# An Antibody Fv on a NifU-Type Domain: A Worked Example

The target was the NifU C-terminal domain-containing protein of an unclassified Parcubacteria bacterium, annotated as an iron-sulfur cluster assembly protein. The binder was an antibody Fv, a heavy and a light variable domain.

Target sequence: MDMEIKIKDFLEKEVKPMLGFHGGDVEFMSFNDGILKIKLKGACFGCLMSGMTLEGIEEQIRKKIPEVKKVEAI

Starting binder, heavy and light chains: VH: QVQLLESGGGLVQPGRSLRLSCAASGFTLDDYYMHWVRQPPGKGLEWVSGSSLRGRTTVYADSVKGRFTISRDSAKNSLHLQMNSLRVEDTALYYCAKQPSIDDPELFFNALLDIWGQGTMVTVSS VL: AIRMTQSPSSLSASVGDRVTITCRASQSIYKTLNWYQQKPGKAPNLLIYAADTLASGVPSRFSGSGSGTDFTLTISSLQPEDFATYYCQQTYNDLLTFGGGTKVEIK

Predicted complex (target, then binder):
């Protein structure tokens, strides 16, 4: 079971649509030791590294993929 | 059914402290992002501070950073604002406000404030 | 910090008038902008989110437009209950900055 594939699929199907309402986007960067690193793009997330919005994304991901322990923005 | 009720405002001298409370009813406050927004008499709205779920992350406007602390009391289902080193420019009606559930992502990620209290008045004067 | 500038600060209008209020951001915020209405002695109520999406229960005479730095709230035919103060709010970052407000008064 490839966790990276599962995470990328969730980002594409669930997270991107949630952000796209106002032009936000997300890109997978890495997943190691329970830490998911993503790049936030566009409207919502160009200036955020560890804000409340990033925590909201983390909560959405962890509901489905509890193996993700923390989400970091690069 | 869903309500927010602020309290703890009053008249204080500059340099003193006040602690505001916001009691939530009809929902579990820890399941929502919560905010403080203030409005000086006759002036516009100013966002003050925000708190993510269960207070995990807190953010502050530059004008209050280092002086104000947002916090939660889960047992009382309440949000709080500790205001230290008060200044005349902190004089305002203070609202607490709720962001939509994370289970409504279209609404949540637009960071709209859907339920507001009636506010509690803080007057800072010498 | 992102600054939000509303104009005009106040306007006078009659029932039936078309009213246009503008909001300008100090940097691009894409469509991360909400509009609120506030009547005297009351808390604000949401009108529009994501620049152009009408909140539930808001009359269709209200509309929003714009993206980037320039945004507009329009009331197509002003009603007596629309005399209020209107605020824009950026939600591009966590700091949720409001505009200075636009008071709509009876002419």
């Amino acid at each position: 079971m490839d966790m990276e594939i599962k995470i990328k699929d969730f980002l594409e199907k669930e997270v991107k649509p949630m952000l796209g309402f106002h032009g936000g986007d997300v890109e997978f960067m890495s997943f190691n030791d329970g830490i998911l690193k993503i790049k936030l793009k566009g409207a919502c997330f160009g200036c955020l590294m560890s804000g409340m919005t990033l925590e909201g994304i983390e909560e959405q991901i962890r509901k489905k993929i509890p193996e993700v322990k923390k989400v970091e923005a690069i | 059914q869903v309500q927010l009720l602020e309290s703890g405002g009053g008249l204080v001298q500059p340099g003193r402290s006040l602690r505001l409370s916001c009691a939530a009813s009809g929902f579990t406050l820890d399941d929502y992002y919560m905010h403080w927004v203030r409005q000086p008499p006759g002036k516009g709205l100013e966002w003050v501070s925000g708190s993510s779920l269960r207070g995990r992350t807190t953010v502050y406007a530059d004008s209050v950073k280092g002086r104000f602390t947002i916090s939660r009391d889960s047992a009382k289902n309440s949000l709080h604002l500790q205001m230290n080193s008060l200044r005349v420019e902190d004089t305002a009606l203070y609202y607490c406000a709720k962001q939509p559930s994370i289970d409504d992502p279209e609404l949540f990620f637009n960071a709209l404030l859907d339920i507001w209290g009636q506010g509690t008045m803080v007057t800072v004067s010498s | 910090a992102i600054r939000m500038t509303q104009s005009p600060s106040s306007l006078s209008a009659s029932v039936g008038d078309r009213v246009t209020i503008t909001c300008r951001a100090s940097q691009s915020i894409y469509k991360t902008l909400n509009w609120y209405q506030q009547k005297p002695g009351k808390a604000p109520n949401l009108l529009i989110y994501a620049a152009d999406t009408l909140a539930s229960g808001v009359p269709s005479r209200f509309s929003g437009s714009g993206s980037g730095t320039d945004f507009t709230l329009t009331i197509s035919s002003l009603q007596p209950e629309d005399f209020a103060t209107y605020y824009c709010q950026q939600t591009y970052n966590d700091l949720l900055t409001f505009g200075g407000g636009t008071k709509v008064e009876i002419k």

The structures and effects described here all came from computation; none was measured by experiment. Binder residues carry the prefix H: or L: and are numbered sequentially along each chain; residues without a prefix belong to the target.

The site combined two kinds of surface. One was nonpolar, built from Met18, Phe21 and Met52, with His22, Gly23, Ala43, Cys44 and Cys47 nearby. The other was a charged helical stretch bearing Glu55, Glu58 and Glu59, followed by Lys63. In the starting model the heavy chain covered the acidic stretch and much of the nonpolar patch, while the light chain sat over the loops and Met52. Each mutant below was compared with the baseline, the best design up to that point.

## Met52 and the Cysteine Loop

The first mutant joined a substitution in CDR-H1 to one in CDR-L3. In the H:Y33F/L:D94M variant, the bond with the target was predicted to be weaker than in the baseline, which therefore stayed unchanged. H:Tyr33 had packed on Met52 and hydrogen-bonded to the backbone of Met52 and Gly56; H:Phe33 kept only the packing. L:Asp94 had bonded to Thr53 and the Met52 backbone, whereas L:Met94 packed on Met49 instead. The lost polar contacts probably mattered, but the pair does not show which substitution cost more.

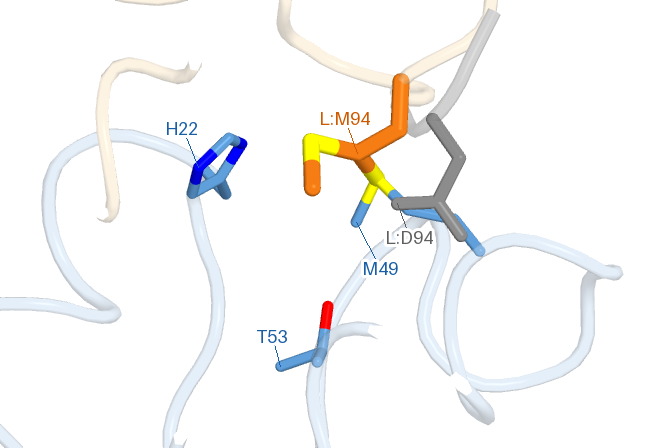
Close-up of L:D94M, with the old side chain in gray, the new one in orange and target residues His22, Met49 and Thr53 in blue. These views use one predicted model apiece and draw its polar contacts as dashes; the text follows the consensus of the predictions, so the two can differ.

The next substitution, L:Y92Q, was also in CDR-L3. Recognition of the target by this variant was predicted to be improved over the baseline, and L:Gln92 was carried forward. L:Tyr92 had packed on Ala43 and Cys47, while the smaller glutamine only grazed them. The contacts do not explain the gain, since this position touched less of the target than before.

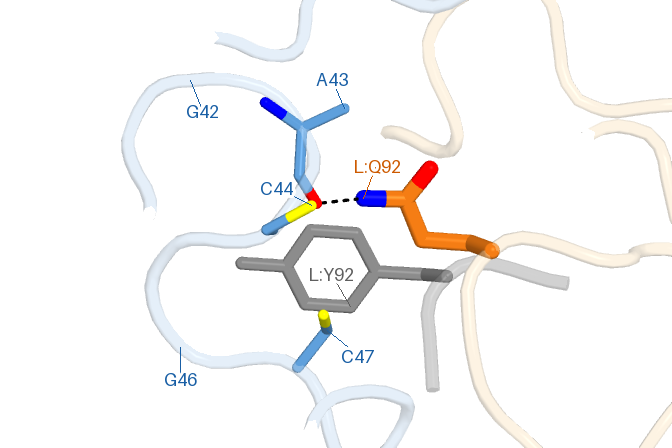
Close-up of L:Y92Q near target residues Gly42, Ala43, Cys44, Gly46 and Cys47.

## The Acidic Helix and CDR-H2

The following mutant paired H:L53H in CDR-H2 with L:D94T in CDR-L3. The complex between the target and the H:L53H/L:D94T variant was predicted to bind less tightly than the baseline, which was kept. H:Leu53 had packed on Glu59; H:His53 did so too and added a hydrogen bond to it. L:Asp94 had contacted Met52 and its backbone, but L:Thr94 moved to Ser50. The lost contact with Met52 may have outweighed the new bonds, though the two effects were not separated.

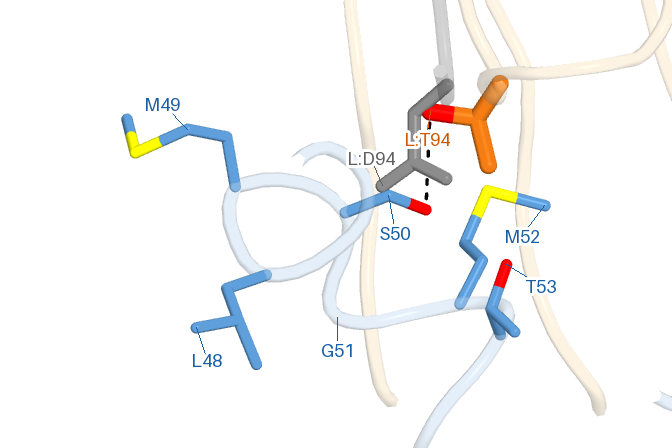
Close-up of L:D94T among target residues Leu48 to Thr53.

Two prolines then entered CDR-H2 together. In the H:L53P/H:R56P variant, the bond with the target was predicted to be far weaker than in the baseline, so neither was retained. H:Arg56 had formed salt bridges with Glu55, Glu58 and Glu59, and H:Pro56 kept only packing on Glu55. H:Pro53 lost its predecessor's hold on Glu59, and neighboring H:Ser52 no longer packed on Met52. Losing a positive charge opposite three acids is a likely contributor, but the share of each proline is unknown.

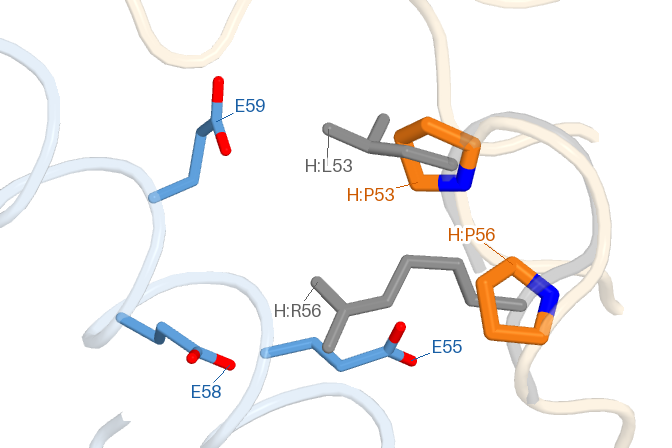
Close-up of H:R56P and H:L53P facing target residues Glu55, Glu58 and Glu59.

## Phe21, Gly56 and CDR-H3

H:N110Q, in CDR-H3, was tested with L:N93F, in CDR-L3. Recognition of the target by the double mutant was predicted to be poorer than that of the baseline, and both substitutions were dropped. H:Asn110 had only brushed His22, whereas H:Gln110 packed on Phe21. At position 93 a marginal contact with Cys47 gave way to an equally marginal one with Gly46. Meanwhile H:Arg54 lost its salt bridge with Glu59 and L:Asp94 lost Met52. Those distant losses may account for the decline, but not for which substitution caused it.

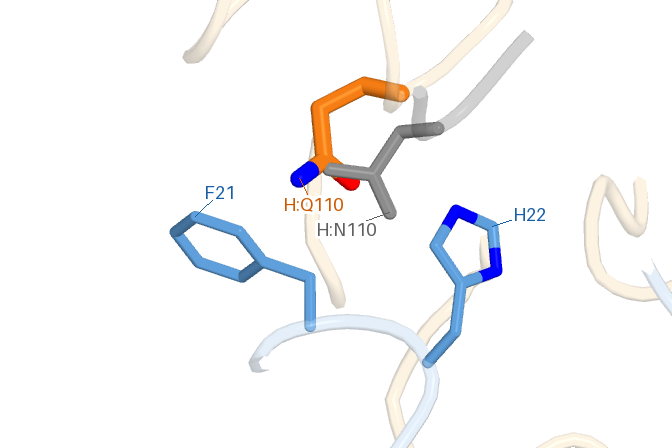
Close-up of H:N110Q with target residues Phe21 and His22.

H:F108W enlarged an aromatic side chain in the same loop. The complex between the target and this variant was predicted to bind less tightly than the baseline, so phenylalanine stayed. Both residues packed on Gly56. Around the tryptophan, however, H:Phe109 left Ile57, H:Arg56 lost its salt bridge with Glu59, and L:Asp94 lost its bond to the Met52 backbone. The larger ring may have disturbed its neighbors without gaining a contact of its own.

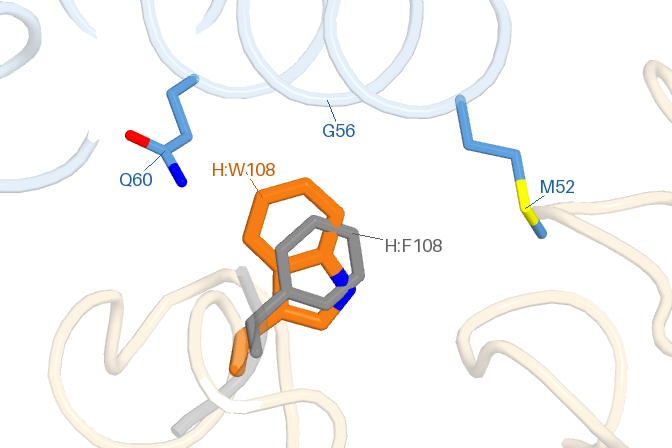
Close-up of H:F108W with target residues Met52, Gly56 and Gln60.

H:I102V trimmed a branched nonpolar side chain, also in CDR-H3. In this variant, the bond with the target was predicted to be stronger than in the baseline, and H:Val102 became part of it. H:Ile102 had packed on Glu59 and made a backbone hydrogen bond to Gln60. H:Val102 gave up that bond but packed on Gly56, Glu59, Gln60 and Lys63. The broader packing of the smaller side chain may have compensated for the salt bridges that H:Arg54 and H:Arg56 lost to Glu59.

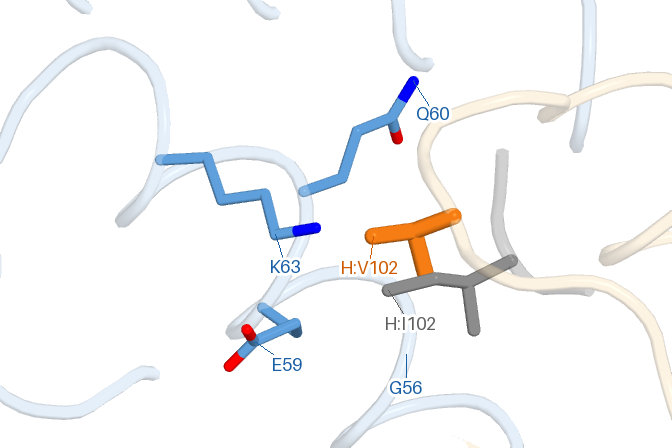
Close-up of H:I102V with target residues Gly56, Glu59, Gln60 and Lys63.

H:A111R placed a long, charged side chain where alanine had made no lasting contact. Recognition of the target by this variant was predicted to be poorer than that of the baseline, and alanine was kept. H:Arg111 did hydrogen-bond to Thr53, and H:Arg54 regained Glu59. Yet H:Val102 withdrew from Gly56 and Gln60, and H:Asn110 from Phe21. The new polar contact apparently did not repay that lost packing.

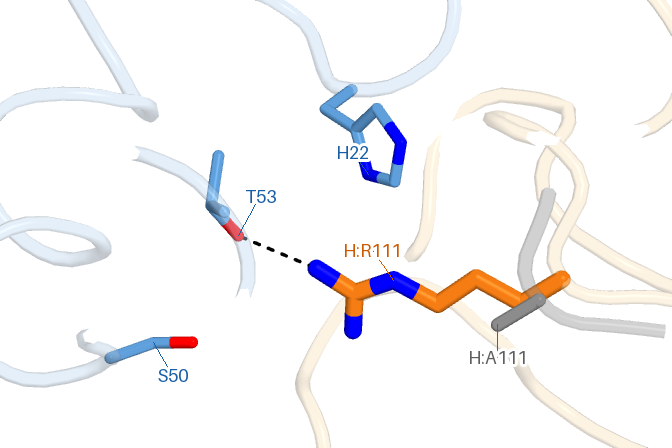
Close-up of H:A111R with target residues His22, Ser50 and Thr53.

## Glu59 and Met18

The next mutant combined H:L53D in CDR-H2 with H:P105V in CDR-H3. The complex between the target and the H:L53D/H:P105V variant was predicted to bind far less tightly than the baseline, which remained in place. H:Leu53 had packed on Glu59, whereas H:Asp53 put a negative charge close to Glu55 and Glu59. H:Val105 kept its predecessor's packing on Met18 and added Gln60. Repulsion between like charges is the probable main cost, although H:Arg56 also lost Glu58 and the pair was not split.

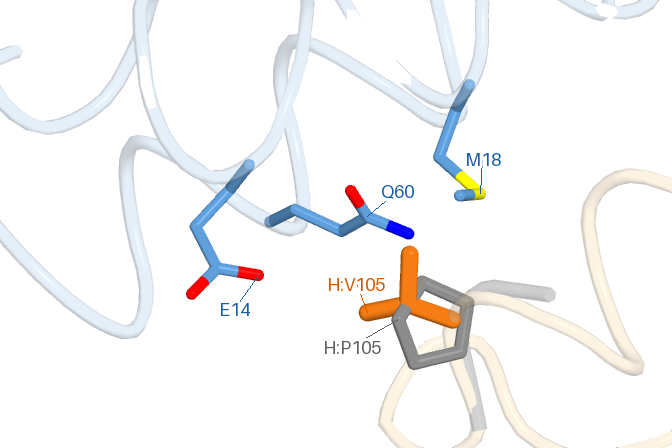
Close-up of H:P105V with target residues Glu14, Met18 and Gln60.

H:L53M returned to the same CDR-H2 position. In this variant, the bond with the target was predicted to be about as strong as in the baseline, and leucine was retained. H:Met53 packed on Glu59 just as H:Leu53 had. H:Arg54 gained a salt bridge with Glu59, while H:Val102 lost Gly56 and Gln60. The similar size and nonpolar character of the two side chains fit the near-equal result.

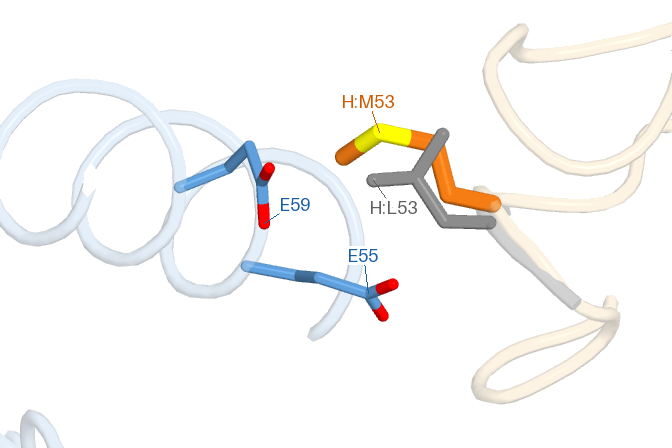
Close-up of H:L53M with target residues Glu55 and Glu59.

## The Patch from Met18 to Gln60

H:G50S in CDR-H2 was combined with H:F109L in CDR-H3. Recognition of the target by the double mutant was predicted to be poorer than that of the baseline, and neither substitution was adopted. H:Ser50 packed on Met52, which glycine had only skimmed. H:Phe109 had covered Met18, Thr53, Gly56, Ile57 and Gln60; H:Leu109 held only Met18, along with the loop's backbone hydrogen bond to His22. Loss of the broad aromatic surface is a plausible cause, though H:Ser50 cannot be excluded.

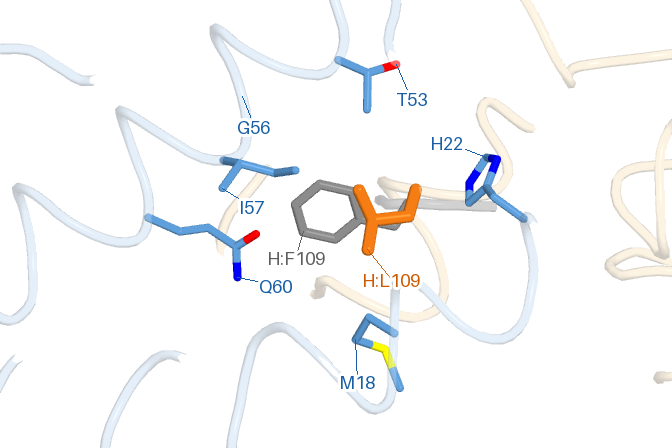
Close-up of H:F109L with target residues Met18, His22, Thr53, Gly56, Ile57 and Gln60.

## Met52 and Glu55

H:S51D and H:T57S changed two CDR-H2 positions at once. The complex between the target and the H:S51D/H:T57S variant was predicted to bind about as tightly as the baseline, which was left as it was. Position 51 made only slight contact with Met52 before and after. H:Thr57 had packed on Met52 and hydrogen-bonded to Glu55; H:Ser57 kept the bond but not the packing. Retention of that polar contact may explain why little changed.

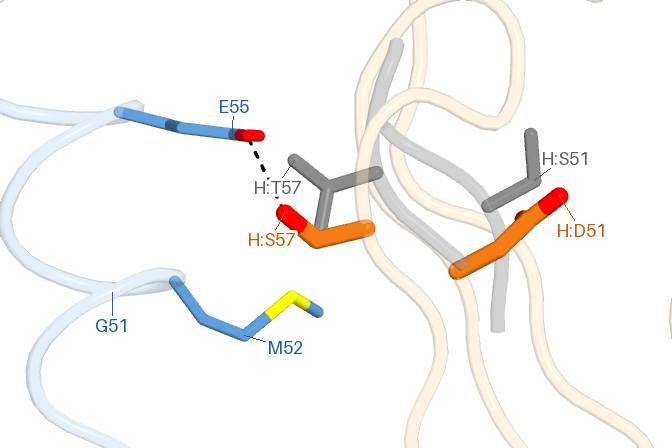
Close-up of H:T57S and H:S51D with target residues Gly51, Met52 and Glu55.

## Phe21 Again

H:N110S shortened the CDR-H3 side chain facing Phe21. In this variant, the bond with the target was predicted to be weaker than in the baseline, so asparagine stayed. H:Asn110 had packed on Phe21, and H:Ser110 scarcely reached it. Nearby, H:Val102 lost Gly56 and Gln60, and H:Phe109 lost Gln60, although H:Pro105 gained the latter. Serine's smaller size probably left Phe21 less well covered.

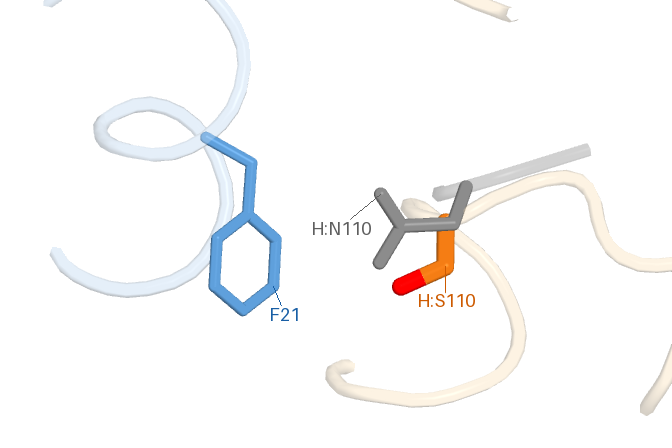
Close-up of H:N110S with target residue Phe21.

## Ser52 Between Met52 and Glu55

H:S52N enlarged a small polar side chain in CDR-H2. Recognition of the target by this variant was predicted to be far poorer than that of the baseline, and serine was kept. H:Ser52 had packed on Met52 and hydrogen-bonded to Glu55. With asparagine, the modelling did not settle on a trustworthy arrangement, so no new contacts can be read. The extra bulk may have been poorly tolerated, but the contacts cannot confirm this.

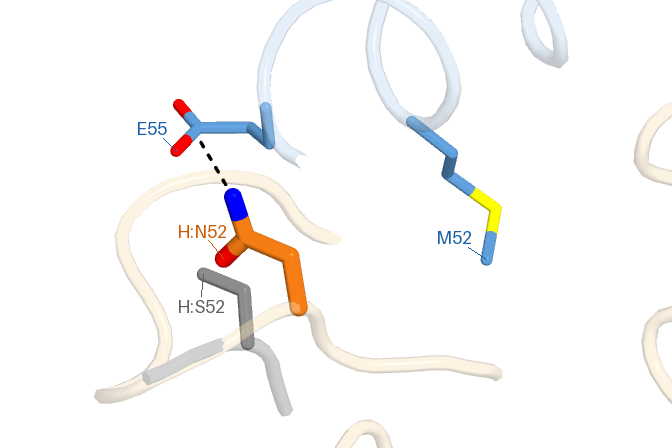
Close-up of H:S52N with target residues Met52 and Glu55.

## Ile57, Gln60 and the End of CDR-H3

H:F109Y and H:L112A were introduced together in CDR-H3. The complex between the target and the H:F109Y/H:L112A variant was predicted to bind more tightly than the baseline, and both substitutions were carried forward. H:Tyr109 gave up Thr53 and Gly56 but still packed on Met18, Ile57 and Gln60. It also gained hydrogen bonds to Gln60 and to the backbone of Ile57. Position 112 made no lasting contact with either residue. Tyrosine's added polarity is a likely source of the gain, though H:Ala112 was never tested apart from it.

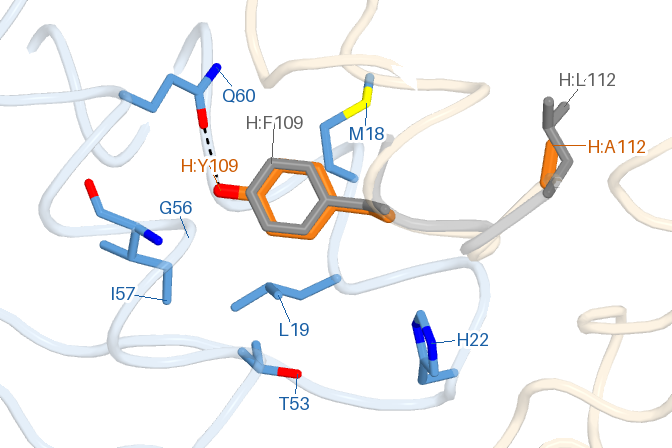
Close-up of H:F109Y and H:L112A with target residues Met18, Leu19, His22, Thr53, Gly56, Ile57 and Gln60.

H:N110L put a nonpolar side chain opposite Phe21. In this variant, the bond with the target was predicted to be about as strong as in the baseline, and asparagine was retained. Both residues packed on Phe21. L:Asn93 gained contact with Leu48, while L:Thr91 lost its backbone hydrogen bond to His22. The shared packing on Phe21 is consistent with the similar outcome.

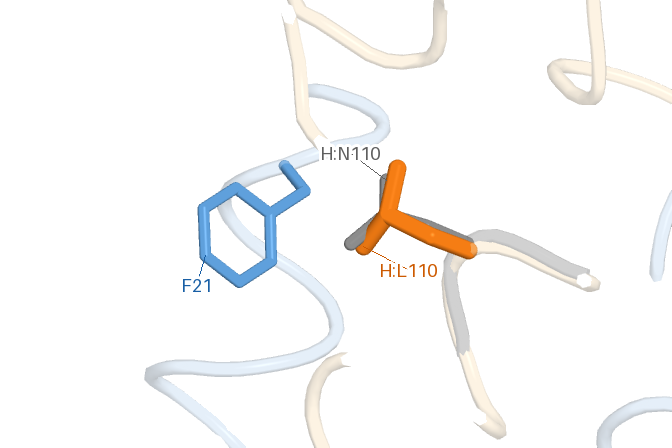
Close-up of H:N110L with target residue Phe21.

## The Resulting Complex

The best design overall was the baseline carrying L:Y92Q, H:I102V, H:F109Y and H:L112A. It was predicted to bind far more tightly than the starting antibody, with a confidently modelled interface. In this model L:Gln92 hydrogen-bonded to the backbone of His22 and packed on His22 and Cys44.

Final binder, heavy and light chains: VH: QVQLLESGGGLVQPGRSLRLSCAASGFTLDDYYMHWVRQPPGKGLEWVSGSSLRGRTTVYADSVKGRFTISRDSAKNSLHLQMNSLRVEDTALYYCAKQPSVDDPELFYNAALDIWGQGTMVTVSS VL: AIRMTQSPSSLSASVGDRVTITCRASQSIYKTLNWYQQKPGKAPNLLIYAADTLASGVPSRFSGSGSGTDFTLTISSLQPEDFATYYCQQTQNDLLTFGGGTKVEIK

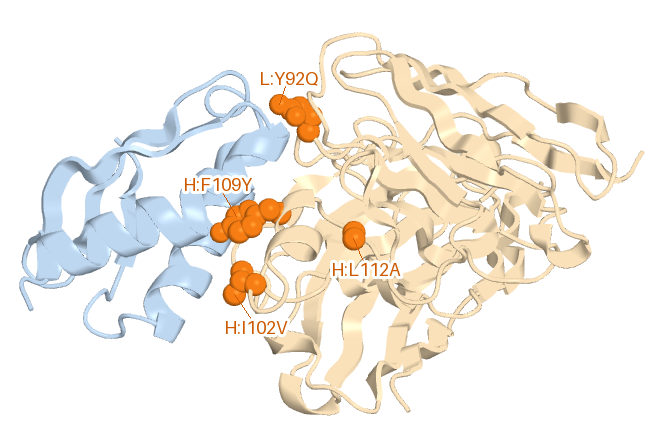
The whole final complex, with the target in pale blue, the binder in pale orange and the side chains that differ from the start as orange spheres.

## What This Target Wants from a Binder

The predictions favor a heavy chain that meets the acidic helix with positive charge and compact packing. H:Arg56 faces Glu55 and Glu58, and its loss accompanied a large decline, though alongside H:L53P. At position 53 a medium-sized nonpolar residue, leucine or methionine, is favored over aspartate, proline or histidine, although those three were tested only in pairs. Small hydroxyl residues suit positions 52 and 57, where they can reach Glu55; asparagine at 52 fared far worse.

In CDR-H3 the predictions favor valine at 102, phenylalanine rather than tryptophan at 108, and an aromatic residue at 109, with tyrosine the leading choice. Position 110 needs enough side chain to cover Phe21: asparagine and leucine ranked alike, and serine ranked lower. Glutamine also reached Phe21 but came with L:N93F in a weaker mutant, so contact there is not sufficient by itself. Arginine at 111 is best avoided.

On the remaining loops, H:Tyr33 and L:Asp94 appear worth keeping for their contacts around Met52, though their replacements were tested only in combinations. Glutamine is favored over tyrosine at L:92. More broadly, the predictions warn against negative charge near the glutamates, and against new contacts that disturb packing already in place.